# Side-chain changes in a minibinder against a SipL SPOCS domain protein

The target is a SipL SPOCS domain-containing protein from Verrucomicrobiota.

Target sequence: MEADAILPDLQSCVLCEDVRCEINGMQTLVGVINVIPAPALPVNALRLCIWSRWCSGSGKFRQKSRIIGVDEQQVLAQAEVEFELKEMEGHATNVHYFGGVQFQQFGLHHVEIFLENELRLRFPLPVVRVTLAQPQ

Starting minibinder sequence: SLPALLLVRRAIDLFDELVRAAFEEGDPERAEELFEETEEAAEAVRERVEAEAEAGLHPPITYKVEISRMRAPSPEGESPVYAFYVQQWYHP

The two are predicted to dock like this:
Amino acid sequence: MEADAILPDLQSCVLCEDVRCEINGMQTLVGVINVIPAPALPVNALRLCIWSRWCSGSGKFRQKSRIIGVDEQQVLAQAEVEFELKEMEGHATNVHYFGGVQFQQFGLHHVEIFLENELRLRFPLPVVRVTLAQPQ
Amino acid sequence: SLPALLLVRRAIDLFDELVRAAFEEGDPERAEELFEETEEAAEAVRERVEAEAEAGLHPPITYKVEISRMRAPSPEGESPVYAFYVQQWYHP
């Protein structure tokens, strides 16, 4: 074990359609996602964002974020980035924007967050067939 | 700092243009140009933050921006998926 790293806590994680960086330095989360409804496949997600905040740690770490397909562990999108927490009282906010994700199946997908290759959070992302209101 | 924040905002704007060019407009040459511009914008953020630190400026919030891409299966073979990363980091 490296002698001086202290693993941070995942303070929060939000899946949304966009994260704006306001001129005053604040972030605005737009379109928080609970399910992805669509009438047909493939479902094209122009932009998906994973907003994560880490706190209460010290050292250098690697976050991996990924979107996982139904049953087969197919990786639809993945990103890894390194970050540093210099002091226990600091925090790091990591935003992963994914452009061009395609969903090839309806069903239960997942979002997964890893820190140092250890799974820290896994949550469902249902992709659900919906019927348009117009008759055939 | 405000100058670093403005560079971050520029990088985000370029990423938005990239995504539209690639997936709404279907313009792969424009998308490639925008990917390179986004890489340059990300580098500008890093350079600004490093220059601030070397000058002894210690703003309470710092930034990092990166972009990468991967290939994902599609009916036409492969298509790009762009990963764009923005870190906003608080130093007490």
């Amino acid at each position: 074990m490296e002698a001086d790293a202290i693993l941070p806590d995942l303070q929060s994680c939000v899946l949304c359609e966009d994260v704006r960086c306001e001129i005053n330095g604040m972030q605005t989360l737009v379109g928080v996602i609970n399910v992805i409804p669509a009438p047909a496949l493939p479902v094209n997600a122009l932009r998906l964002c994973i907003w994560s905040r880490w706190c209460s740690g010290s050292g250098k770490f690697r976050q991996k974020s990924r979107i996982i397909g139904v049953d087969e562990q197919q990786v639809l999108a993945q990103a890894e980035v390194e970050f540093e927490l210099k002091e226990m009282e600091g925090h790091a906010t990591n935003v992963h924007y994914f452009g061009g994700v395609q969903f090839q199946q309806f069903g239960l997908h997942h979002v997964e967050i890893f820190l140092e290759n250890e799974l820290r959070l896994r949550f469902p992302l249902p992709v659900v067939r919906v019927t348009l209101a117009q008759p055939q | 700092s405000l100058p670093a924040l403005l560079l971050v905002r520029r990088a985000i704007d370029l990423f938005d243009e990239l995504v539209r060019a690639a997936f709404e407009e279907g313009d792969p040459e424009r998308a490639e140009e925008l990917f390179e511009e986004t890489e340059e914008a990300a580098e500008a953020v890093r350079e600004r933050v490093e220059a601030e630190a070397e000058a002894g400026l210690h703003p309470p919030i710092t930034y990092k921006v990166e972009i990468s891409r991967m290939r994902a299966p599609s009916p036409e073979g492969e298509s790009p998926v762009y990963a764009f990363y923005v870190q906003q980091w608080y130093h007490p």

Every structure and every change in binding described here is a computed prediction, and none has been measured.

## 1. Candidate V81T

Val81, in the binder's second strand, lightly brushes target residues Leu76, Ala77, Gly99, Gly100 and Val101. V81T replaces one of its methyl groups with a hydroxyl.

The change is predicted to be tolerated, and the starting sequence remains the working design. Thr81 grazes only the target's Gly99 and Gly100. The contacts given up are faint, which may explain why their loss does not register.

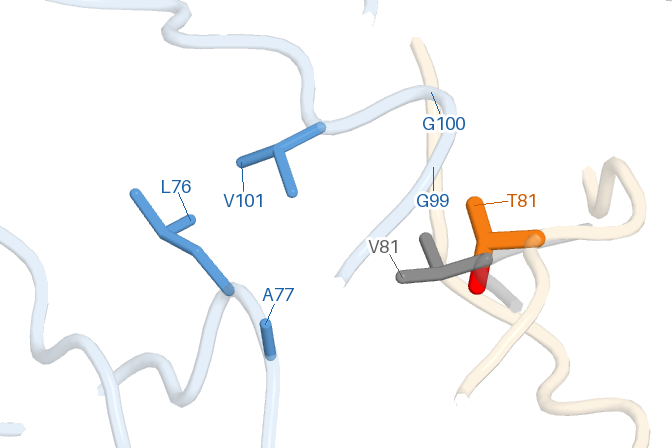
V81T beside target Leu76, Ala77, Gly99, Gly100 and Val101, with the old side chain gray, the new one orange and target residues blue. In every panel, a dashed line is a polar contact in that particular model; the text follows the consensus of the predictions, so the two can differ.

## 2. Candidate L5V

Leu5, in the binder's first helix, rests against target Ile23. L5V shortens it by one carbon.

Computed binding holds steady, and leucine stays. Val5 still meets Ile23, while binder Leu6 and Val8 gain contact with target Ile23 and Cys21, respectively. Nearby nonpolar side chains may make up for the lost bulk.

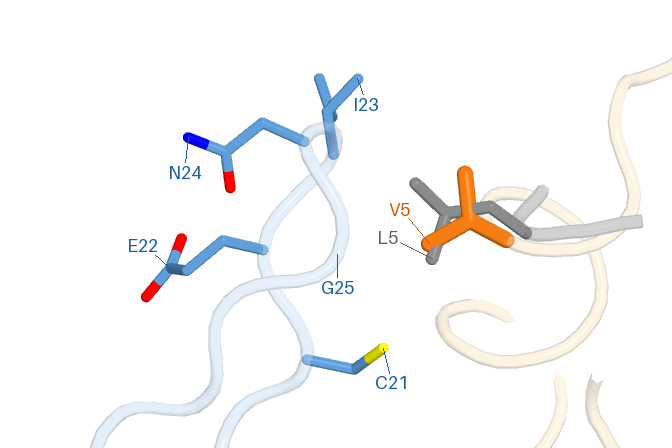
L5V beside the target segment from Cys21 to Gly25.

## 3. Candidate E66L

E66L exchanges a charged side chain for a nonpolar one in the binder's first strand, where Glu66 only skims target Val81.

The candidate scores level with the working design and is set aside. Leu66 makes no lasting contact with the target, so its hydrophobic surface probably has nothing to contribute to the interface.

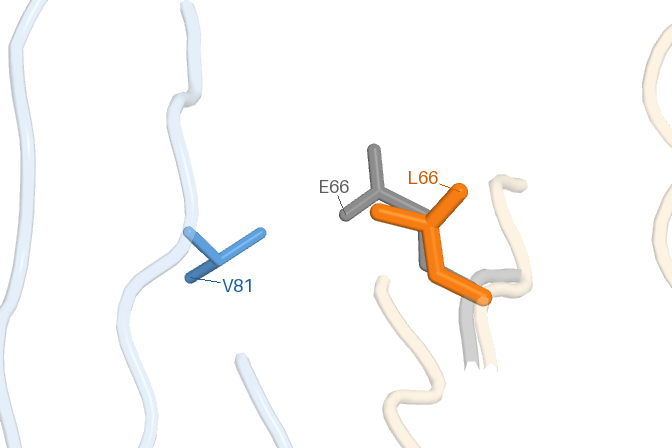
E66L near target Val81.

## 4. Candidate F84L

Phe84, in the binder's second strand, lies against target Tyr97, and their backbones are hydrogen-bonded. F84L replaces the ring with a smaller, branched hydrocarbon.

The change is predicted to be advantageous, and this candidate becomes the working design. Leu84 keeps both kinds of contact with Tyr97. Binder Ile12 now reaches that tyrosine too, binder Leu6 meets target Ile23, and binder Gln87 meets target Val81, although binder Gln88 loses its hydrogen bond to the backbone of target Gly25. Leucine may leave room for helix and strand to close around the tyrosine together.

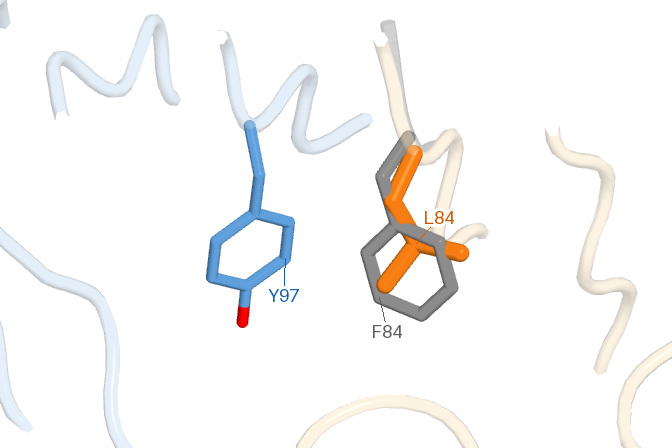
F84L beside target Tyr97.

## 5. Candidate R9F

Arg9, in the binder's first helix, hydrogen-bonds to the backbone of target Cys21 and leans on target Ile23. R9F puts an aromatic ring in its place.

By the model, the candidate is about as likely to bind as the working design, which keeps arginine. Phe9 lies across target Cys21, Glu22 and Ile23, while binder Leu6 and Ile12 lose their recently gained contacts. The ring's broader packing may offset those losses and the missing hydrogen bond.

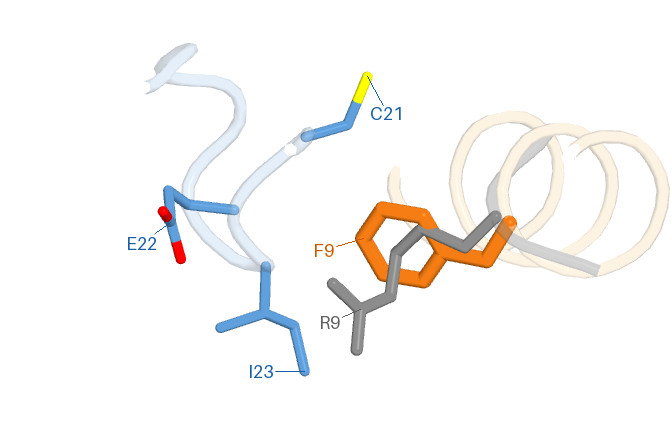
R9F beside target Cys21, Glu22 and Ile23.

## 6. Candidate Y85T

Tyr85, in the binder's second strand, spreads over target Ala79, Glu80 and His96. Y85T substitutes a short side chain that also carries a hydroxyl.

Computed binding goes up, and Y85T joins F84L in the working design. Thr85 sits against target Val81 and His96, and the binder's own Val81 gains contact with target Ala77. Threonine's β-branched shape favors an extended backbone, so it may steady the strand while fitting this surface more easily than tyrosine.

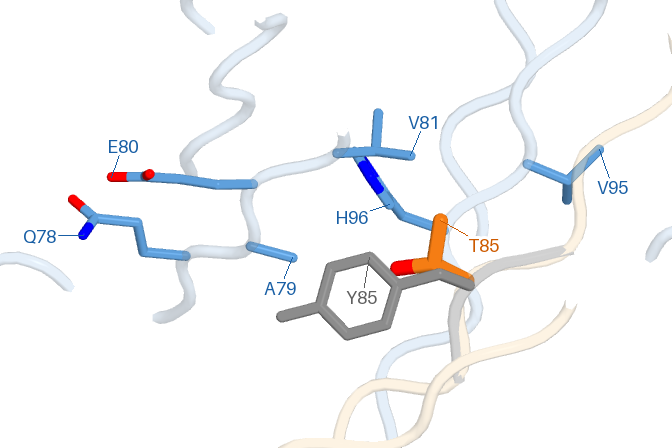
Y85T among target Gln78, Ala79, Glu80, Val81, Val95 and His96.

## 7. Candidate E24V

Glu24, in the binder's first helix, touches target Leu46. E24V removes its charge and shortens it.

Predicted binding is essentially unchanged, so glutamate is retained. Val24 touches the same leucine. The methylene groups of glutamate may already supply what this contact needs.

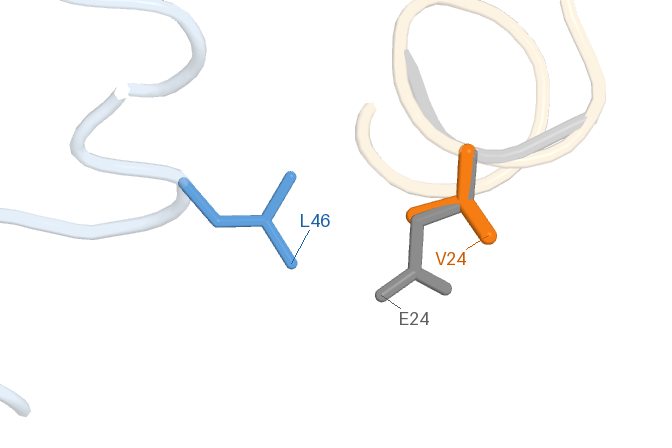
E24V beside target Leu46.

## 8. Candidate E54A

E54A trims Glu54, in the binder's second helix, to a methyl side chain. The glutamate has no persistent partner on the target.

The change is predicted to be tolerated and is not carried forward. Ala54 has no partner either. Both residues suit a helix, so the exchange probably disturbs little.

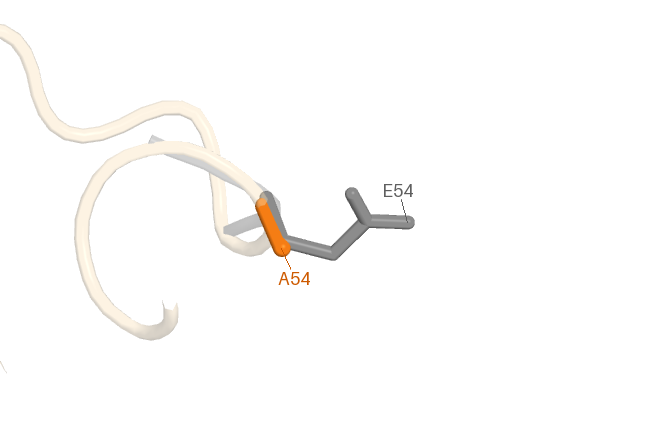
E54A, with no target residue near enough to be shown.

## 9. Candidate F15W

Phe15, in the binder's first helix, presses against target Tyr97. F15W enlarges its ring system.

This candidate scores on a par with the working design, and phenylalanine stays. Trp15 extends across target Tyr97, Phe98 and Gly99, and binder Glu24 gains a salt bridge to target Arg47. However, binder Ile12 and Val19 lose touch with target Tyr97 and Gly99, respectively. The larger ring seems to redistribute the packing without a net gain.

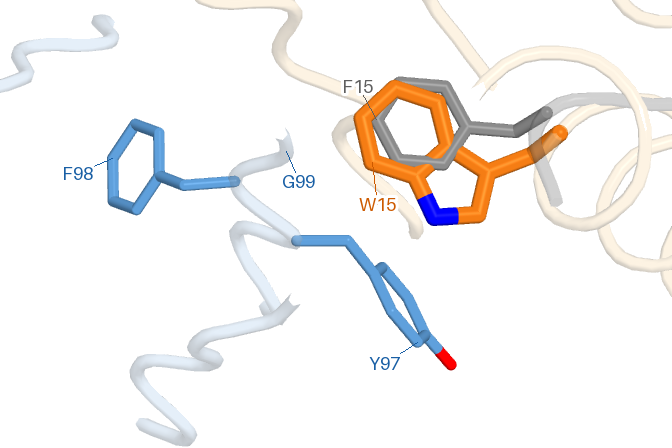
F15W beside target Tyr97, Phe98 and Gly99.

## 10. Candidate S74N

Ser74, in a binder loop, makes glancing contact with target Gln102 and Gln104. S74N replaces its hydroxyl with an amide.

Computed binding hardly moves, and serine is kept. Asn74 and binder Ser79 both form hydrogen bonds to target Gln102. Such bonds compete with water, which may leave them little net value here.

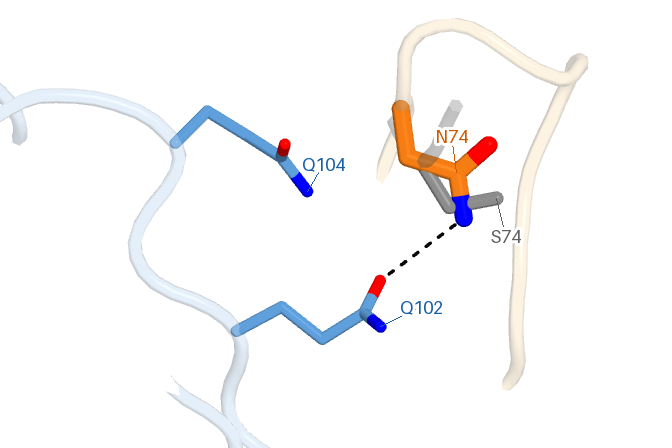
S74N near target Gln102 and Gln104.

## 11. Candidate D16H

Asp16, in the binder's first helix, forms a salt bridge with target Arg47. D16H exchanges the carboxylate for an imidazole ring.

The change is predicted to neither boost nor diminish binding, and aspartate remains. His16 lies against Arg47 and hydrogen-bonds to target Asp18, while binder Phe15 picks up target Phe98. Together these contacts may stand in for the salt bridge.

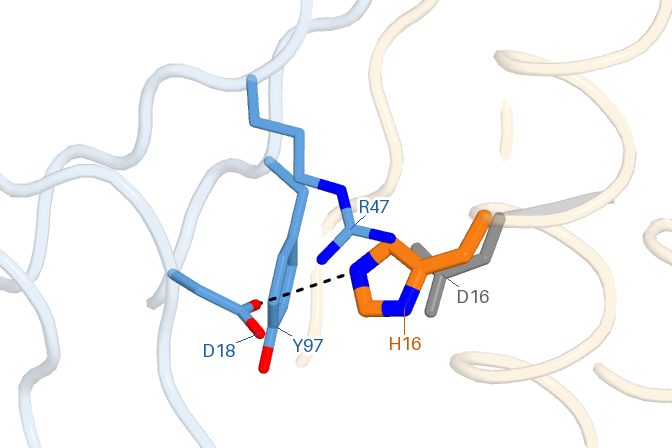
D16H among target Asp18, Arg47 and Tyr97.

## 12. Candidate P75Q

Pro75, in a binder loop, rests on target Gln104. P75Q introduces a longer, more flexible polar residue.

The model finds this candidate about equally likely to bind, and the working design stands. Gln75 contacts target Pro42 instead, apparently trading one loop contact for another of similar worth.

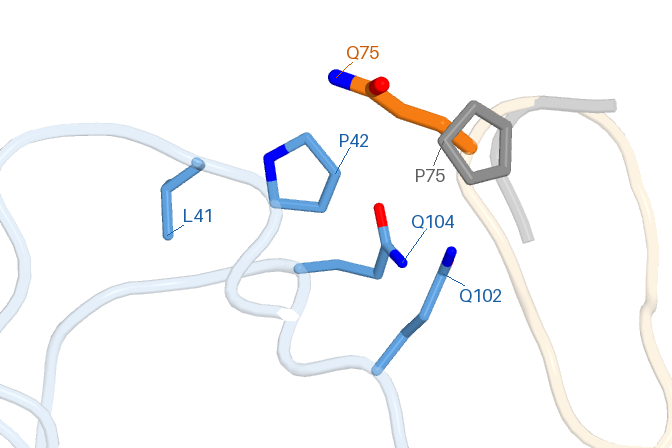
P75Q near target Leu41, Pro42, Gln102 and Gln104.

## 13. Candidate W89T

Trp89, near the end of the binder's second strand, leans on target Ala92. W89T replaces its bulky indole with a small polar side chain.

The candidate scores above the working design and takes its place, carrying F84L and Y85T with it. Thr89 only grazes target Glu84, His91 and Ala92, so its own contacts do not explain the gain. Elsewhere, binder Lys64 gains a hydrogen bond to the backbone of target Glu82, and binder Gln87 shifts from target Val81 to target Phe83. A compact, strand-favoring residue may let these neighbors settle more comfortably.

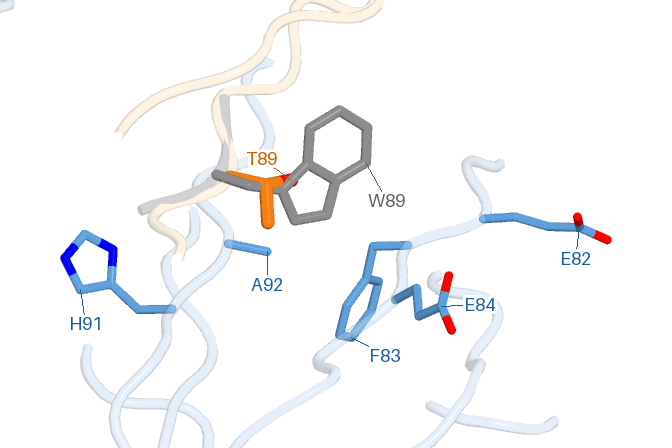
W89T among target Glu82, Phe83, Glu84, His91 and Ala92.

## 14. Candidate P80T

Pro80, early in the binder's second strand, has only marginal contact with target Gly99 and Gly100. P80T lifts the ring's constraint on the backbone.

Computed binding stays about level, and proline is retained. Thr80 is just as marginal to the glycines. Binder Ser79 gains a hydrogen bond to target Gln102 while binder Met70 loses target Val75, shifts that may cancel.

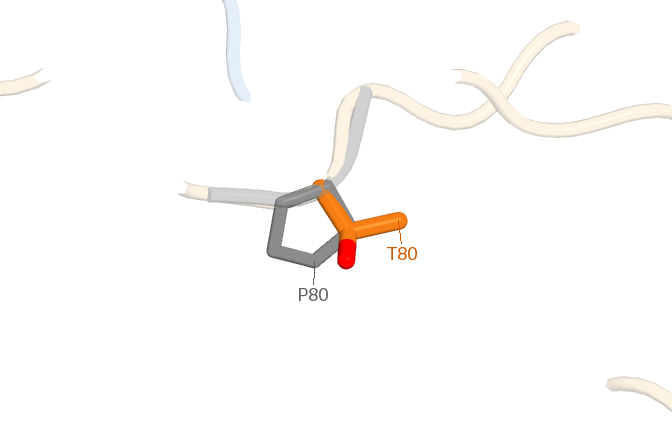
P80T, with no target residue close enough to be drawn.

## 15. Candidate L2M

Leu2, at the start of the binder's first helix, contacts target Ile23. L2M makes the side chain unbranched.

The change is predicted to be tolerated, and the working design keeps leucine. Met2 merely brushes Ile23, and binder Leu5 moves from that residue to target Gly25. This end of the helix appears to accept more than one packing arrangement.

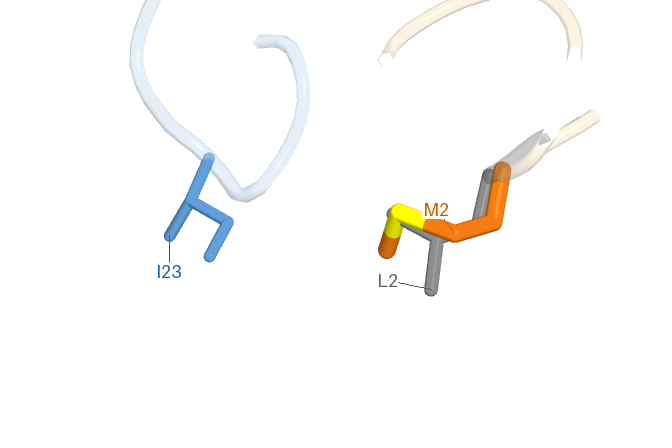
L2M beside target Ile23.

## 16. Candidate E66D

In the working design, Glu66 of the first strand skims target Glu80 and Val81. E66D keeps the charge on a shorter side chain.

The candidate scores alongside the working design and is not adopted. Asp66, like Leu66 before it, has no steady partner on the target. The similar results for glutamate, leucine and aspartate suggest that the position contributes little.

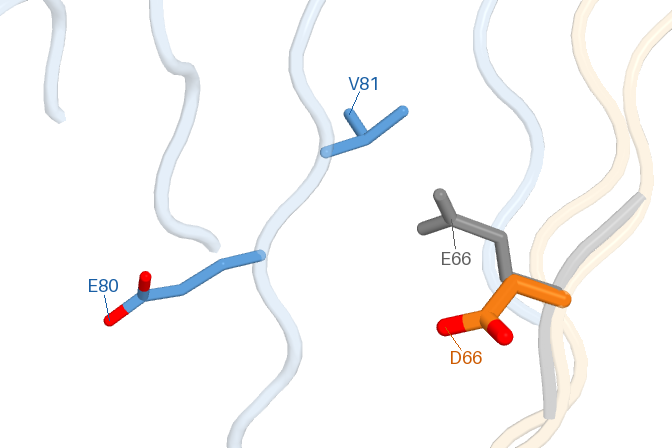
E66D near target Glu80 and Val81.

## 17. Candidate M70T

Met70, in the binder's first strand, stretches over target Val75, Ala77 and Gln78. M70T makes it shorter and more polar.

Predicted binding is much the same, and methionine stays. Thr70 retains only a faint contact with target Gln78. Either methionine's packing is worth little, or threonine's preference for strands compensates for its loss.

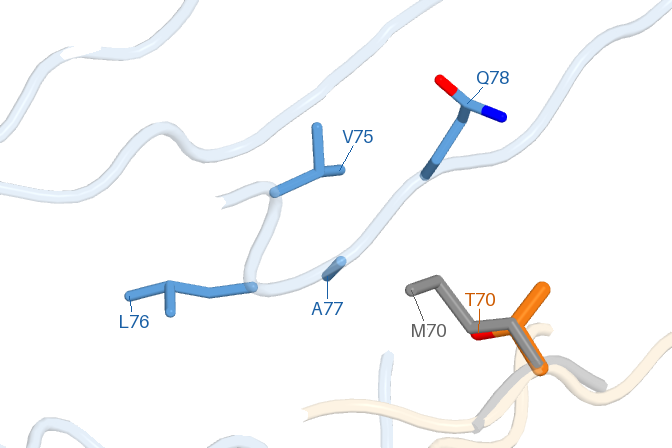
M70T beside target Val75, Leu76, Ala77 and Gln78.

## 18. Candidate A72V

Ala72, also in the binder's first strand, lies just within reach of target Val75 and Leu76. A72V adds two methyl groups.

Computed binding shows no clear change, and alanine is kept. Val72 only brushes target Gln74, Val75 and Leu76, while binder Met70 and Pro73 lose contact with target Val75 and Gln74, respectively. The added bulk seems to find no pocket to fill.

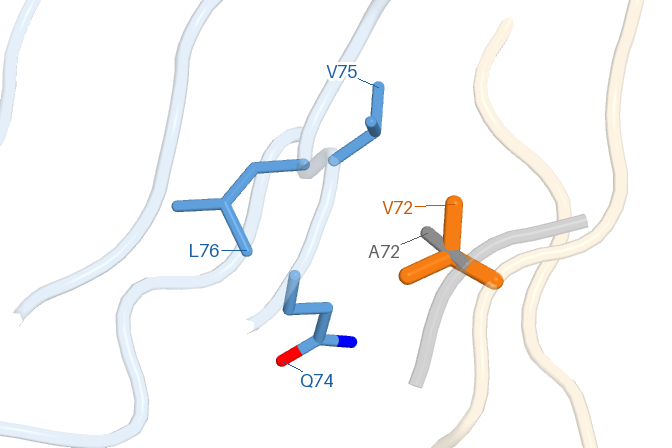
A72V near target Gln74, Val75 and Leu76.

## What the target favors in a binder

The best design of the series is candidate 13, which combines F84L, Y85T and W89T. It scores far above the starting design, and its interface is predicted with confidence.

Final sequence: SLPALLLVRRAIDLFDELVRAAFEEGDPERAEELFEETEEAAEAVRERVEAEAEAGLHPPITYKVEISRMRAPSPEGESPVYALTVQQTYHP

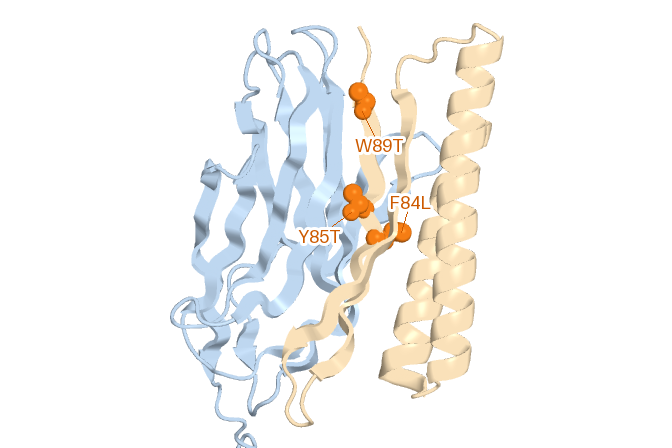
The whole final complex, with the target pale blue, the binder pale orange and the side chains changed by F84L, Y85T and W89T as orange spheres.

The predictions favor a binder that pairs a strand with the target's own. Binder Tyr82, Leu84, Val86, Gln88 and Tyr90 make backbone hydrogen bonds to target Gly99, Tyr97, Val95, Thr93 and His91, respectively. All three advantageous changes replace an aromatic residue on this strand with a smaller one. Position 84 does better with a medium-sized aliphatic side chain against target Tyr97. Positions 85 and 89 do better with threonine, and in the final model Thr85 also hydrogen-bonds to target His96. Binder Lys64 and Gln87 add hydrogen bonds to the backbone of target Glu82, and Gln87 also bonds to target Asn94.

The binder's first helix supplies largely nonpolar packing. Its Leu2, Leu5 and Arg9 cover target Ile23, its Ile12 and Phe15 meet target Tyr97, and its Val19 and Phe23 meet target Leu46 and Gly99. Binder Asp16 pairs with target Arg47, although histidine serves about as well.

No candidate is predicted to be damaging, so the clearest thing to avoid is a return to the original aromatic residues at binder positions 84, 85 and 89. This is no general rule against rings, since binder Tyr82 and Tyr90 remain untested and tryptophan is tolerated at position 15. Extra loop hydrogen bonds and added hydrophobicity at the margins bring no computed benefit where tried. The predictions favor compact side chains at those three positions of the paired strand, with a helix packed closely alongside.